Nanobody variants against a HicB family antitoxin

The target was a bacterial type II toxin-antitoxin system HicB family antitoxin.

Target sequence: MSDYVVVFERAEDGGWGAYLPDLPGVVALGTSQDEVSDRIREAVDAYAKEMTEIGQPLPKPIATTGTIQAA

Starting nanobody, numbered sequentially along the chain: QVQLVESGGGLVQAGGSLRLACIASGRTSSIKATAWFRQAPGKEREFVAAIVRLFGRTYYGESVKGRFTISRDNAKNTVYLQMNRLKPEDTAVYFCAALSTSSPNVTSRRSYDFWGQGTQVTVSS

A model of the two together, with the target as the first chain:
């Protein structure tokens, strides 16, 4: 069981995206954070299925999150 | 429908540089990401580089990191691949590809809906 960090981004035009530091290339795009949250789950599930089909292990999750207040 | 046309291929000596261009036409507003793949004789198409339209996030295959740069000119609907320090192993037909899905793996060729005809790059030793 692997937990991957997801980063959500909001564009100036109101669009949303998501990516995972530990799964390069797996992304989701949408019009709200909720929509993108669903889509990034779908993208990760599809990636995991593809990796199983080719006999490759999932990458080890090494990313974590933190926050820093800027002046 | 999206059409992709590659240009810029050719013959170059090892250590040299080439710049490929991928010009998109048709329903280009539907494109979410553009990528380059390459295929050497007898091999599967290999992921080279991708650029996601939103945020401009880029991805590279391990064998080309640090040598190749993908970029996009929005005004020209053109994506470029700058290839530096070329090696004989880089010899291949280079294909431009585009995708319009909203939850892709941009490094997987299965995610790409539209493909160009390819341009030959040959690197001599």
């Amino acid at each position: 069981m692997s937990d991957y960090v997801v980063v959500f981004e909001r564009a100036e035009d109101g669009g949303w995206g998501a990516y995972l530091p530990d799964l390069p290339g797996v992304v989701a795009l949408g019009t709200s954070q909720d929509e993108v949250s669903d889509r990034i789950r779908e993208a990760v599930d599809a990636y995991a299925k593809e990796m199983t089909e080719i006999g490759q292990p999932l990458p080890k999750p090494i990313a974590t999150t933190g926050t820093i207040q800027a002046a | 429908q999206v059409q992709l046309v590659e240009s810029g291929g050719g013959l170059v000596q090892a250590g040299g540089s080439l710049r490929l261009a991928c010009i998109a036409s048709g329903r280009t507003s539907s494109i979410k990401a553009t990528a380059w793949f390459r295929q050497a004789p007898g091999k599967e198409r290999e992921f080279v580089a991708a650029i996601v339209r939103l945020f401009g996030r880029t991805y590279y295959g391990e064998s080309v990191k640090g040598r190749f740069t993908i970029s996009r000119d929005n005004a020209k609907n053109t994506v470029y691949l700058q290839m530096n320090r070329l090696k004989p192993e880089d010899t291949a037909v280079y294909f431009c590809a585009a995708l319009s899905t909203s939850s892709p793996n941009v490094t997987s060729r299965r995610s790409y809906d539209f493909w160009g005809q390819g341009t030959q790059v040959t690197v001599s030793s």

Every structure and effect on binding below is a computed estimate, plausible but not measured.

The first mutant, N105F in CDR3, gave a large predicted loss. The binder's N105 had rested against V26 on a target strand, and with phenylalanine the model could not settle on a binding position. The site may not suit an aromatic ring in place of a small polar amide. The starting nanobody remained the template, the best design so far and the basis for the next swap.

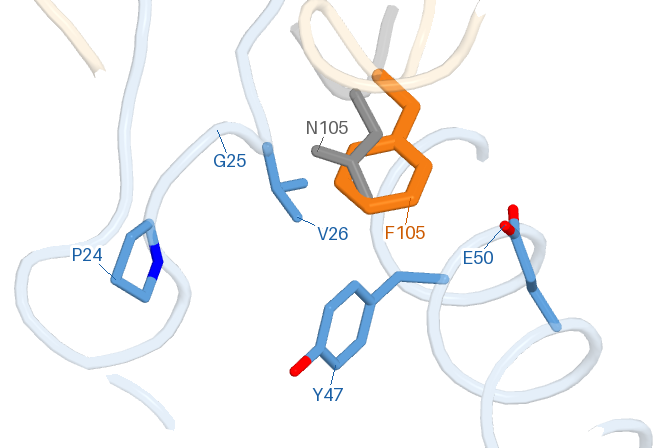
N105F is shown near target V26, Y47 and E50, with the old side chain gray, the new one orange and target residues blue. These views use one predicted model apiece and draw its polar contacts as dashes; the text counts only contacts that most of the models share.

S102M, also in CDR3, was predicted to be harmless, though no real help. Serine had made a backbone hydrogen bond with target L29 and touched R39 on a helix. Methionine kept both and added nonpolar contact with L29. Since backbone bonds do not use the side chain, a flexible replacement could plausibly preserve this one. The swap was not kept.

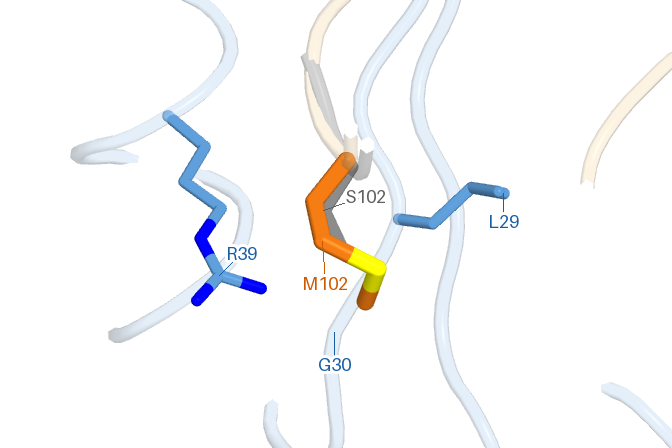
S102M is shown with target L29, G30 and R39.

With P104Y in CDR3, computed binding went down. Proline had lain against target V27 and hydrogen-bonded to it through the backbone. Tyrosine did the same and also reached L29, while the binder's S103 gained hydrogen bonds to the target backbone at R39 and A43. These added contacts did not explain the loss, and the template stayed as it was.

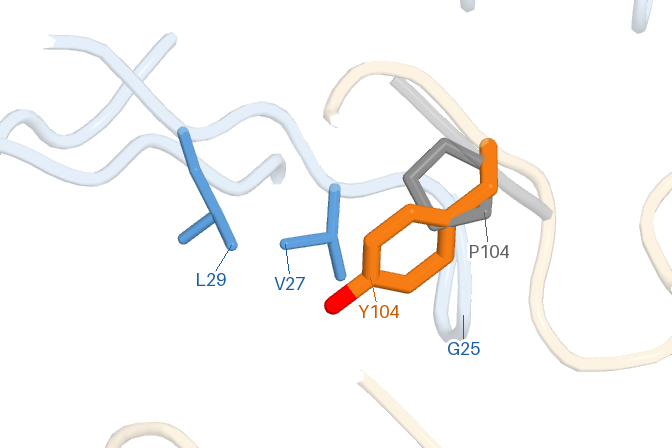
P104Y is shown with target G25, V27 and L29.

N105W was predicted to weaken binding. The asparagine's contact with target V26 gave way to an uncertain placement of the nanobody. Tryptophan cost less than the smaller phenylalanine had, so size alone did not account for the results here. It too was dropped.

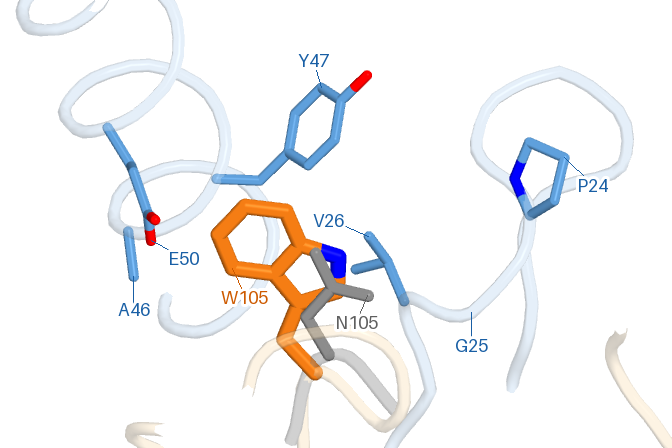
N105W is shown near target V26, A46, Y47 and E50.

The CDR3 double mutant P104H+V106M produced a predicted loss and was set aside. In the template, these positions made backbone hydrogen bonds to target V27 and G25, pairing the loop with the edge of a strand. The mutant had no reliable modelled arrangement. Longer side chains may have disturbed the pairing, but neither swap could be singled out.

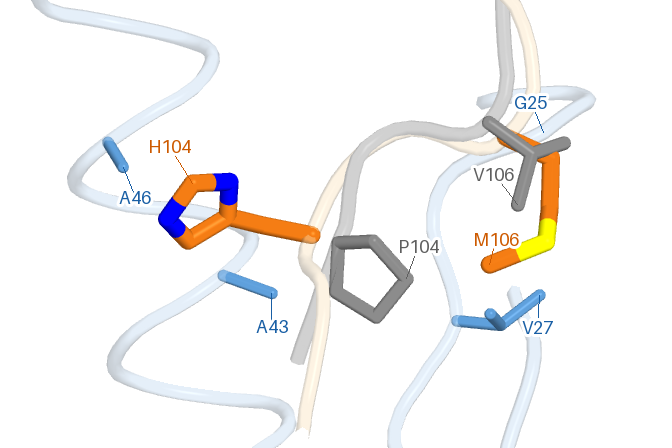
P104H+V106M is shown near target G25, V27, A43 and A46.

R57Y in CDR2 sent computed binding sharply down. The arginine had formed a salt bridge with target E9 and leaned on Y19, whereas the mutant could not be placed with confidence. Tyrosine can offer a hydrogen bond but no positive charge, which suggested that the charge pair mattered. R57 stayed.

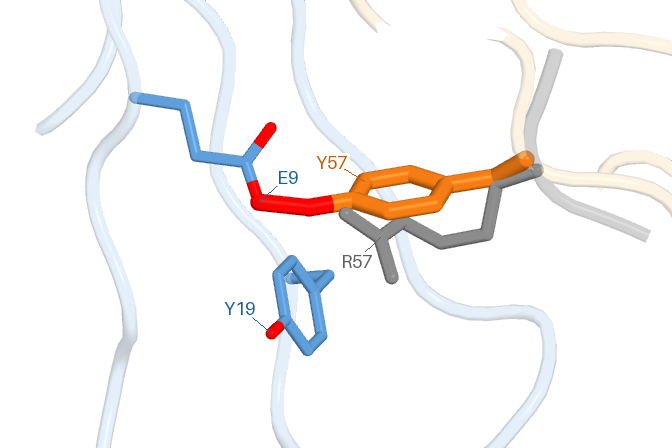
R57Y is shown with target E9 and Y19.

S103E in CDR3 was predicted to be harmful. Serine had sat against target R39, so a glutamate might have been expected to form a salt bridge. Instead it lost that contact and only grazed V27. The longer, charged side chain perhaps fitted poorly between the target's strand and helix, and it was not adopted.

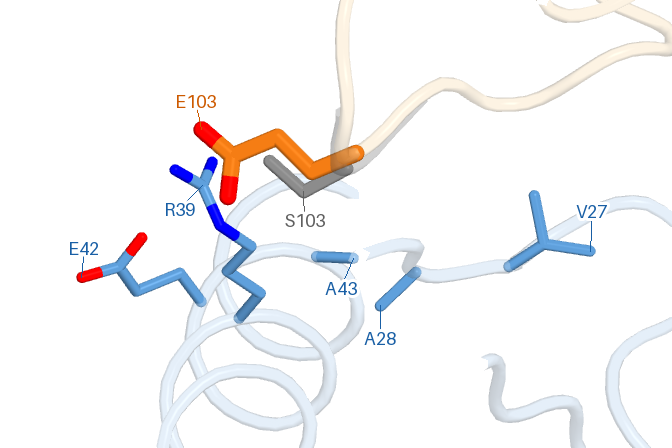
S103E is shown near target V27, R39, E42 and A43.

For V106L+S108V in CDR3, computed binding fell. The binder's V106 had held target G25 through a backbone hydrogen bond, and S108 had hydrogen-bonded to E50 on the helix. The mutant's position was unresolved. Valine lacks serine's hydroxyl, a possible cause, although the leucine may also have contributed. Neither swap was retained.

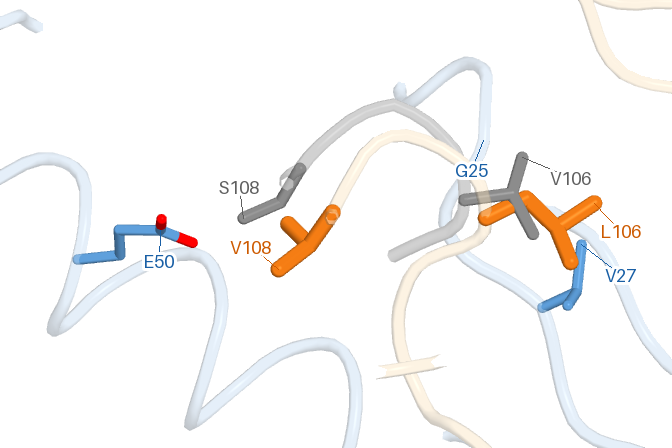
V106L+S108V is shown with target G25, V27 and E50.

F55H+N105I, spanning CDR2 and CDR3, brought a large predicted loss. The binder's F55 had covered target E9, R10 and A11, and N105 had touched V26. No dependable complex emerged. Histidine made one contact more polar and isoleucine removed the amide from the other, and either could have been responsible. The template was unchanged.

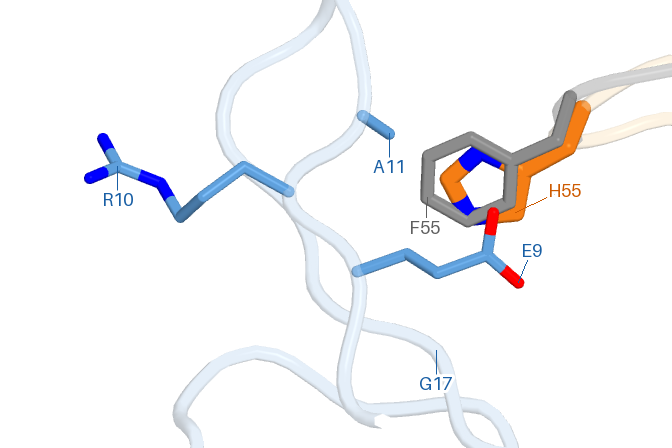
F55H is shown with target E9, R10, A11 and G17.

Y59R+S103H, again in CDR2 and CDR3, was predicted to weaken binding greatly. The binder's Y59 had spread over target P24, G25 and V27, while S103 lay against R39. The model was unsure where this mutant sat. Putting a charge on a largely nonpolar patch could have hurt, as could enlarging residue 103, and the pair was discarded.

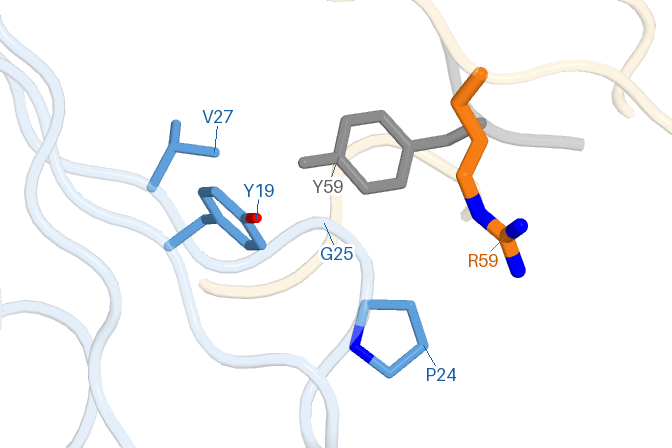
Y59R is shown with target Y19, P24, G25 and V27.

L54S in CDR2 sent computed binding sharply up. Leucine had made nonpolar contacts with target A11 and L29. Serine gave these up and formed a backbone hydrogen bond with E12 in a target loop, and the binder's framework residue R72 gained a salt bridge to the same glutamate. The smaller side chain probably let CDR2 settle closer to this acidic loop, so that a swap at one position recruited a contact at another. This mutant became the template.

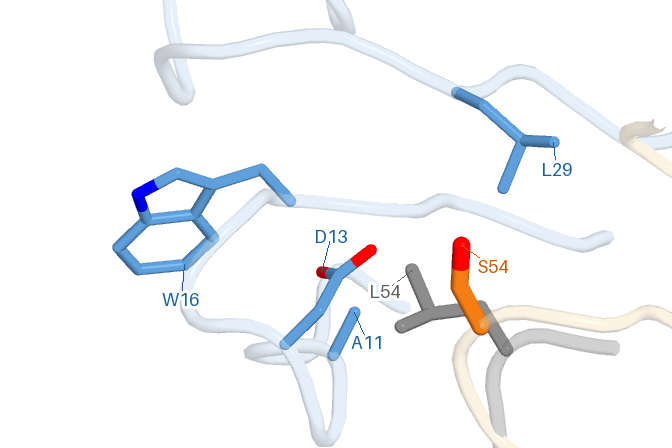
L54S is shown near target A11, D13, W16 and L29.

On that template, N105Y was predicted to be very harmful. Where asparagine had touched target V26, tyrosine also reached G25, Y47 and E50. The wider contact did not explain the result, but it matched the losses with the other aromatic residues. Asparagine may support a loop shape that these rings do not, and it was retained.

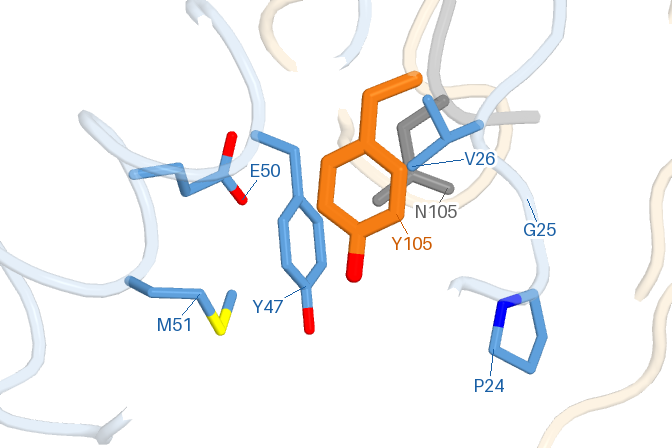
N105Y is shown with target G25, V26, Y47 and E50.

S102L+T107D in CDR3 gave a large predicted loss and was not carried forward. The binder's S102 had met target L29 and R39, and T107 had only brushed P24 and G25. The mutant found no well-defined position. Methionine had been tolerated at 102, but branched leucine might not be, and aspartate added negative charge near an already acidic target. The two effects could not be separated.

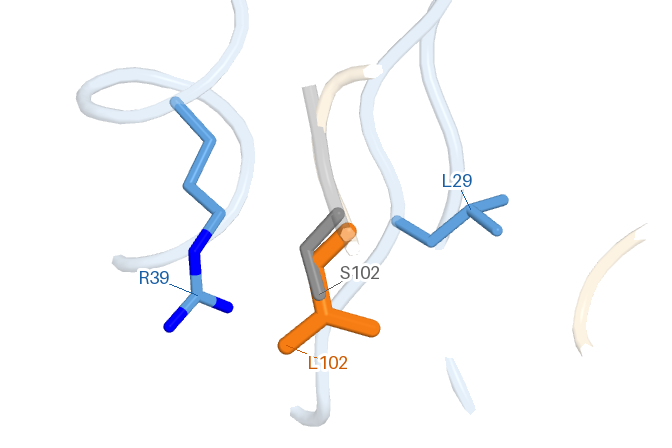
S102L is shown with target L29 and R39.

P104A was predicted to strengthen binding. Alanine gave up proline's side-chain contact with target V27 but kept the backbone hydrogen bond. The binder's S102 gained contact with L29, and S103 traded its contact with A43 for hydrogen bonds to the backbone of R39 and A43. Those bonds had also appeared with P104Y, so they were unlikely to be the whole reason. A small residue without proline's ring may simply have let the loop fit better. The swap joined L54S in the template.

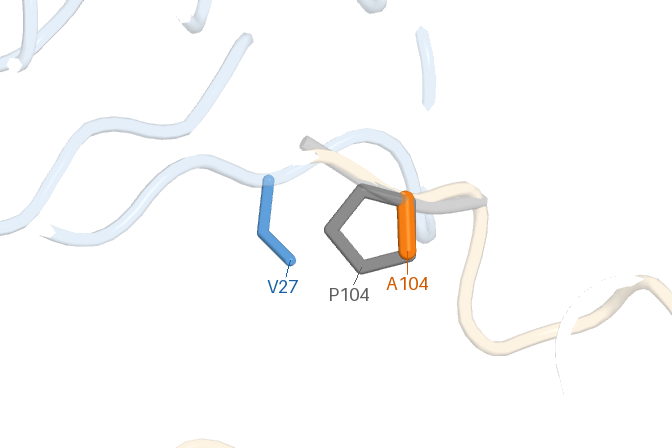
P104A is shown with target V27.

With R57N+L99A, in CDR2 and CDR3, computed binding dropped steeply. Asparagine still hydrogen-bonded to target E9, but the arginine's salt bridge and its contact with Y19 were gone. Neither leucine nor alanine at binder position 99 touched the target consistently. The lost charge pair was a likely cause, as with R57Y, though L99A could have altered the support for CDR3. Both were left out.

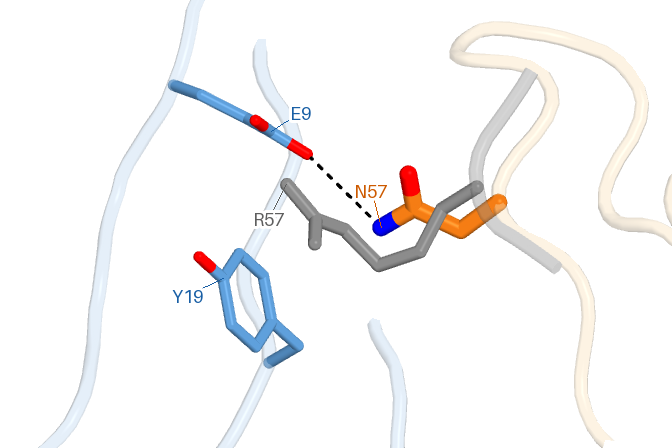
R57N is shown with target E9 and Y19.

F55L+T107K, in CDR2 and CDR3, yielded a predicted gain. Leucine kept the phenylalanine's contacts with target E9, A11, G17 and L29 while letting go of R10 and W16. Lysine settled against G25, which threonine had hardly reached. Elsewhere, the binder's V52 gained contact with V27, S102 lost its side-on contact with L29, and S103 went back to resting against A43 without its hydrogen bonds. Leucine preserved a nonpolar surface, and lysine may have suited the target's negative charge, although it formed no salt bridge. Neither could be credited alone, and both entered the template.

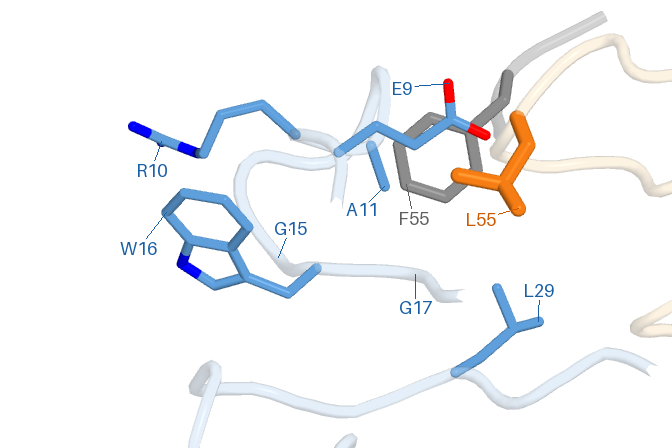
F55L is shown with target E9, A11, G17 and L29.

R57Y+A104W was predicted to weaken binding severely. Tyrosine touched target E9, Y19 and V27, but replaced the salt bridge to E9 with a hydrogen bond and lost arginine's hydrogen bond to Y19. Tryptophan kept the backbone bond to V27 and lay across V27, A28 and L29. The outcome agreed with the earlier losses from removing R57 and from placing a large ring at 104, without showing which mattered more. The template stood.

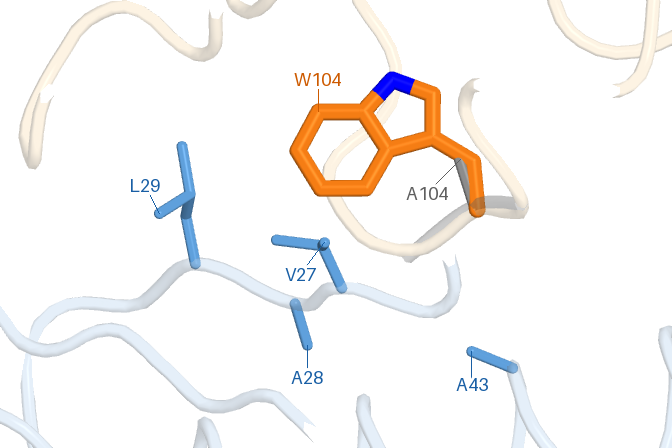
A104W is shown with target V27, A28, L29 and A43.

V52T+S102N, in CDR2 and CDR3, led to a large predicted loss and was rejected. The binder's V52 had lain against target V27 and L29, and threonine, similar in shape but polar, kept neither contact steadily. Asparagine preserved the backbone bond to L29 and the contact with R39. The binder's S54 exchanged its backbone bond with E12 for a hydrogen bond to D13, and L55 came away from L29. These shifts suggested that CDR2 had lost its seating, although either swap could have caused it.

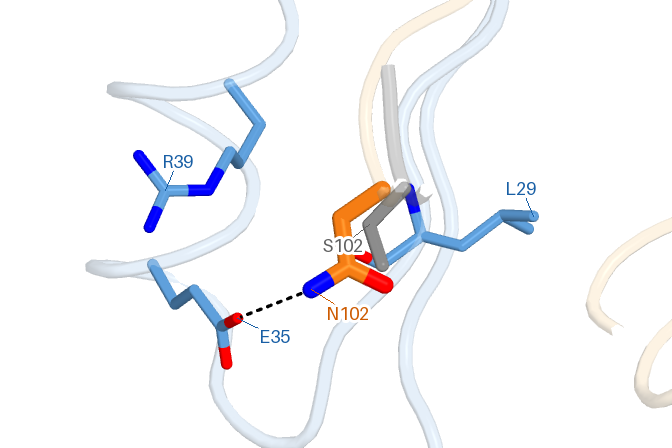
S102N is shown with target L29, E35 and R39.

The best design overall was L54S+F55L+P104A+T107K, a large predicted gain over the starting nanobody, with a confidently modelled interface.

Final sequence: QVQLVESGGGLVQAGGSLRLACIASGRTSSIKATAWFRQAPGKEREFVAAIVRSLGRTYYGESVKGRFTISRDNAKNTVYLQMNRLKPEDTAVYFCAALSTSSANVKSRRSYDFWGQGTQVTVSS

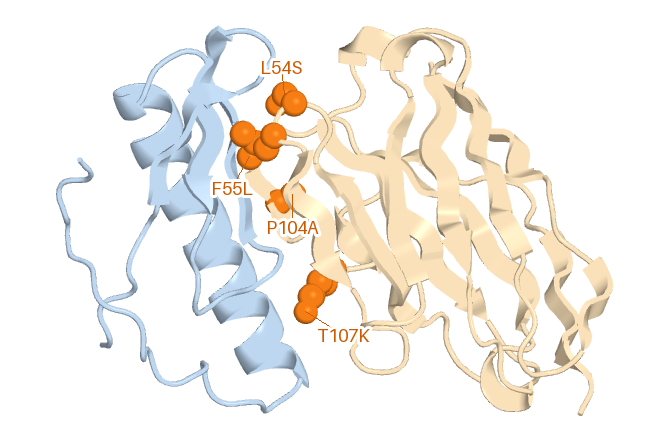
The whole final complex is shown with the target pale blue, the binder pale orange and the side chains that differ from the start as orange spheres.

Overall, the predictions favored a CDR3 whose backbone paired with target L29, V27 and G25 through binder positions 102, 104 and 106. Alanine did best at 104, serine or methionine served at 102, and S103, N105 and V106 were never improved upon. In CDR2, they favored a small serine at 54, with V52, L55 and Y59 covering the largely nonpolar surface around target A11, V27 and L29. Around this core, the target's glutamates were met by positive or hydrogen-bonding side chains: binder R57 at E9, R72 at E12, S108 at E50 and R110 at E53. Lysine at 107 was favored together with L55, though it was never tried alone.

The predictions argued against removing the charge at 57, placing aromatic rings at 104 or 105, and putting glutamate at 103. Polar replacements at 52, 55 and 59 also fared badly, but only within double mutants. Bulky side chains that touched more of the target brought no predicted benefit, while the two single swaps that helped both made a residue smaller.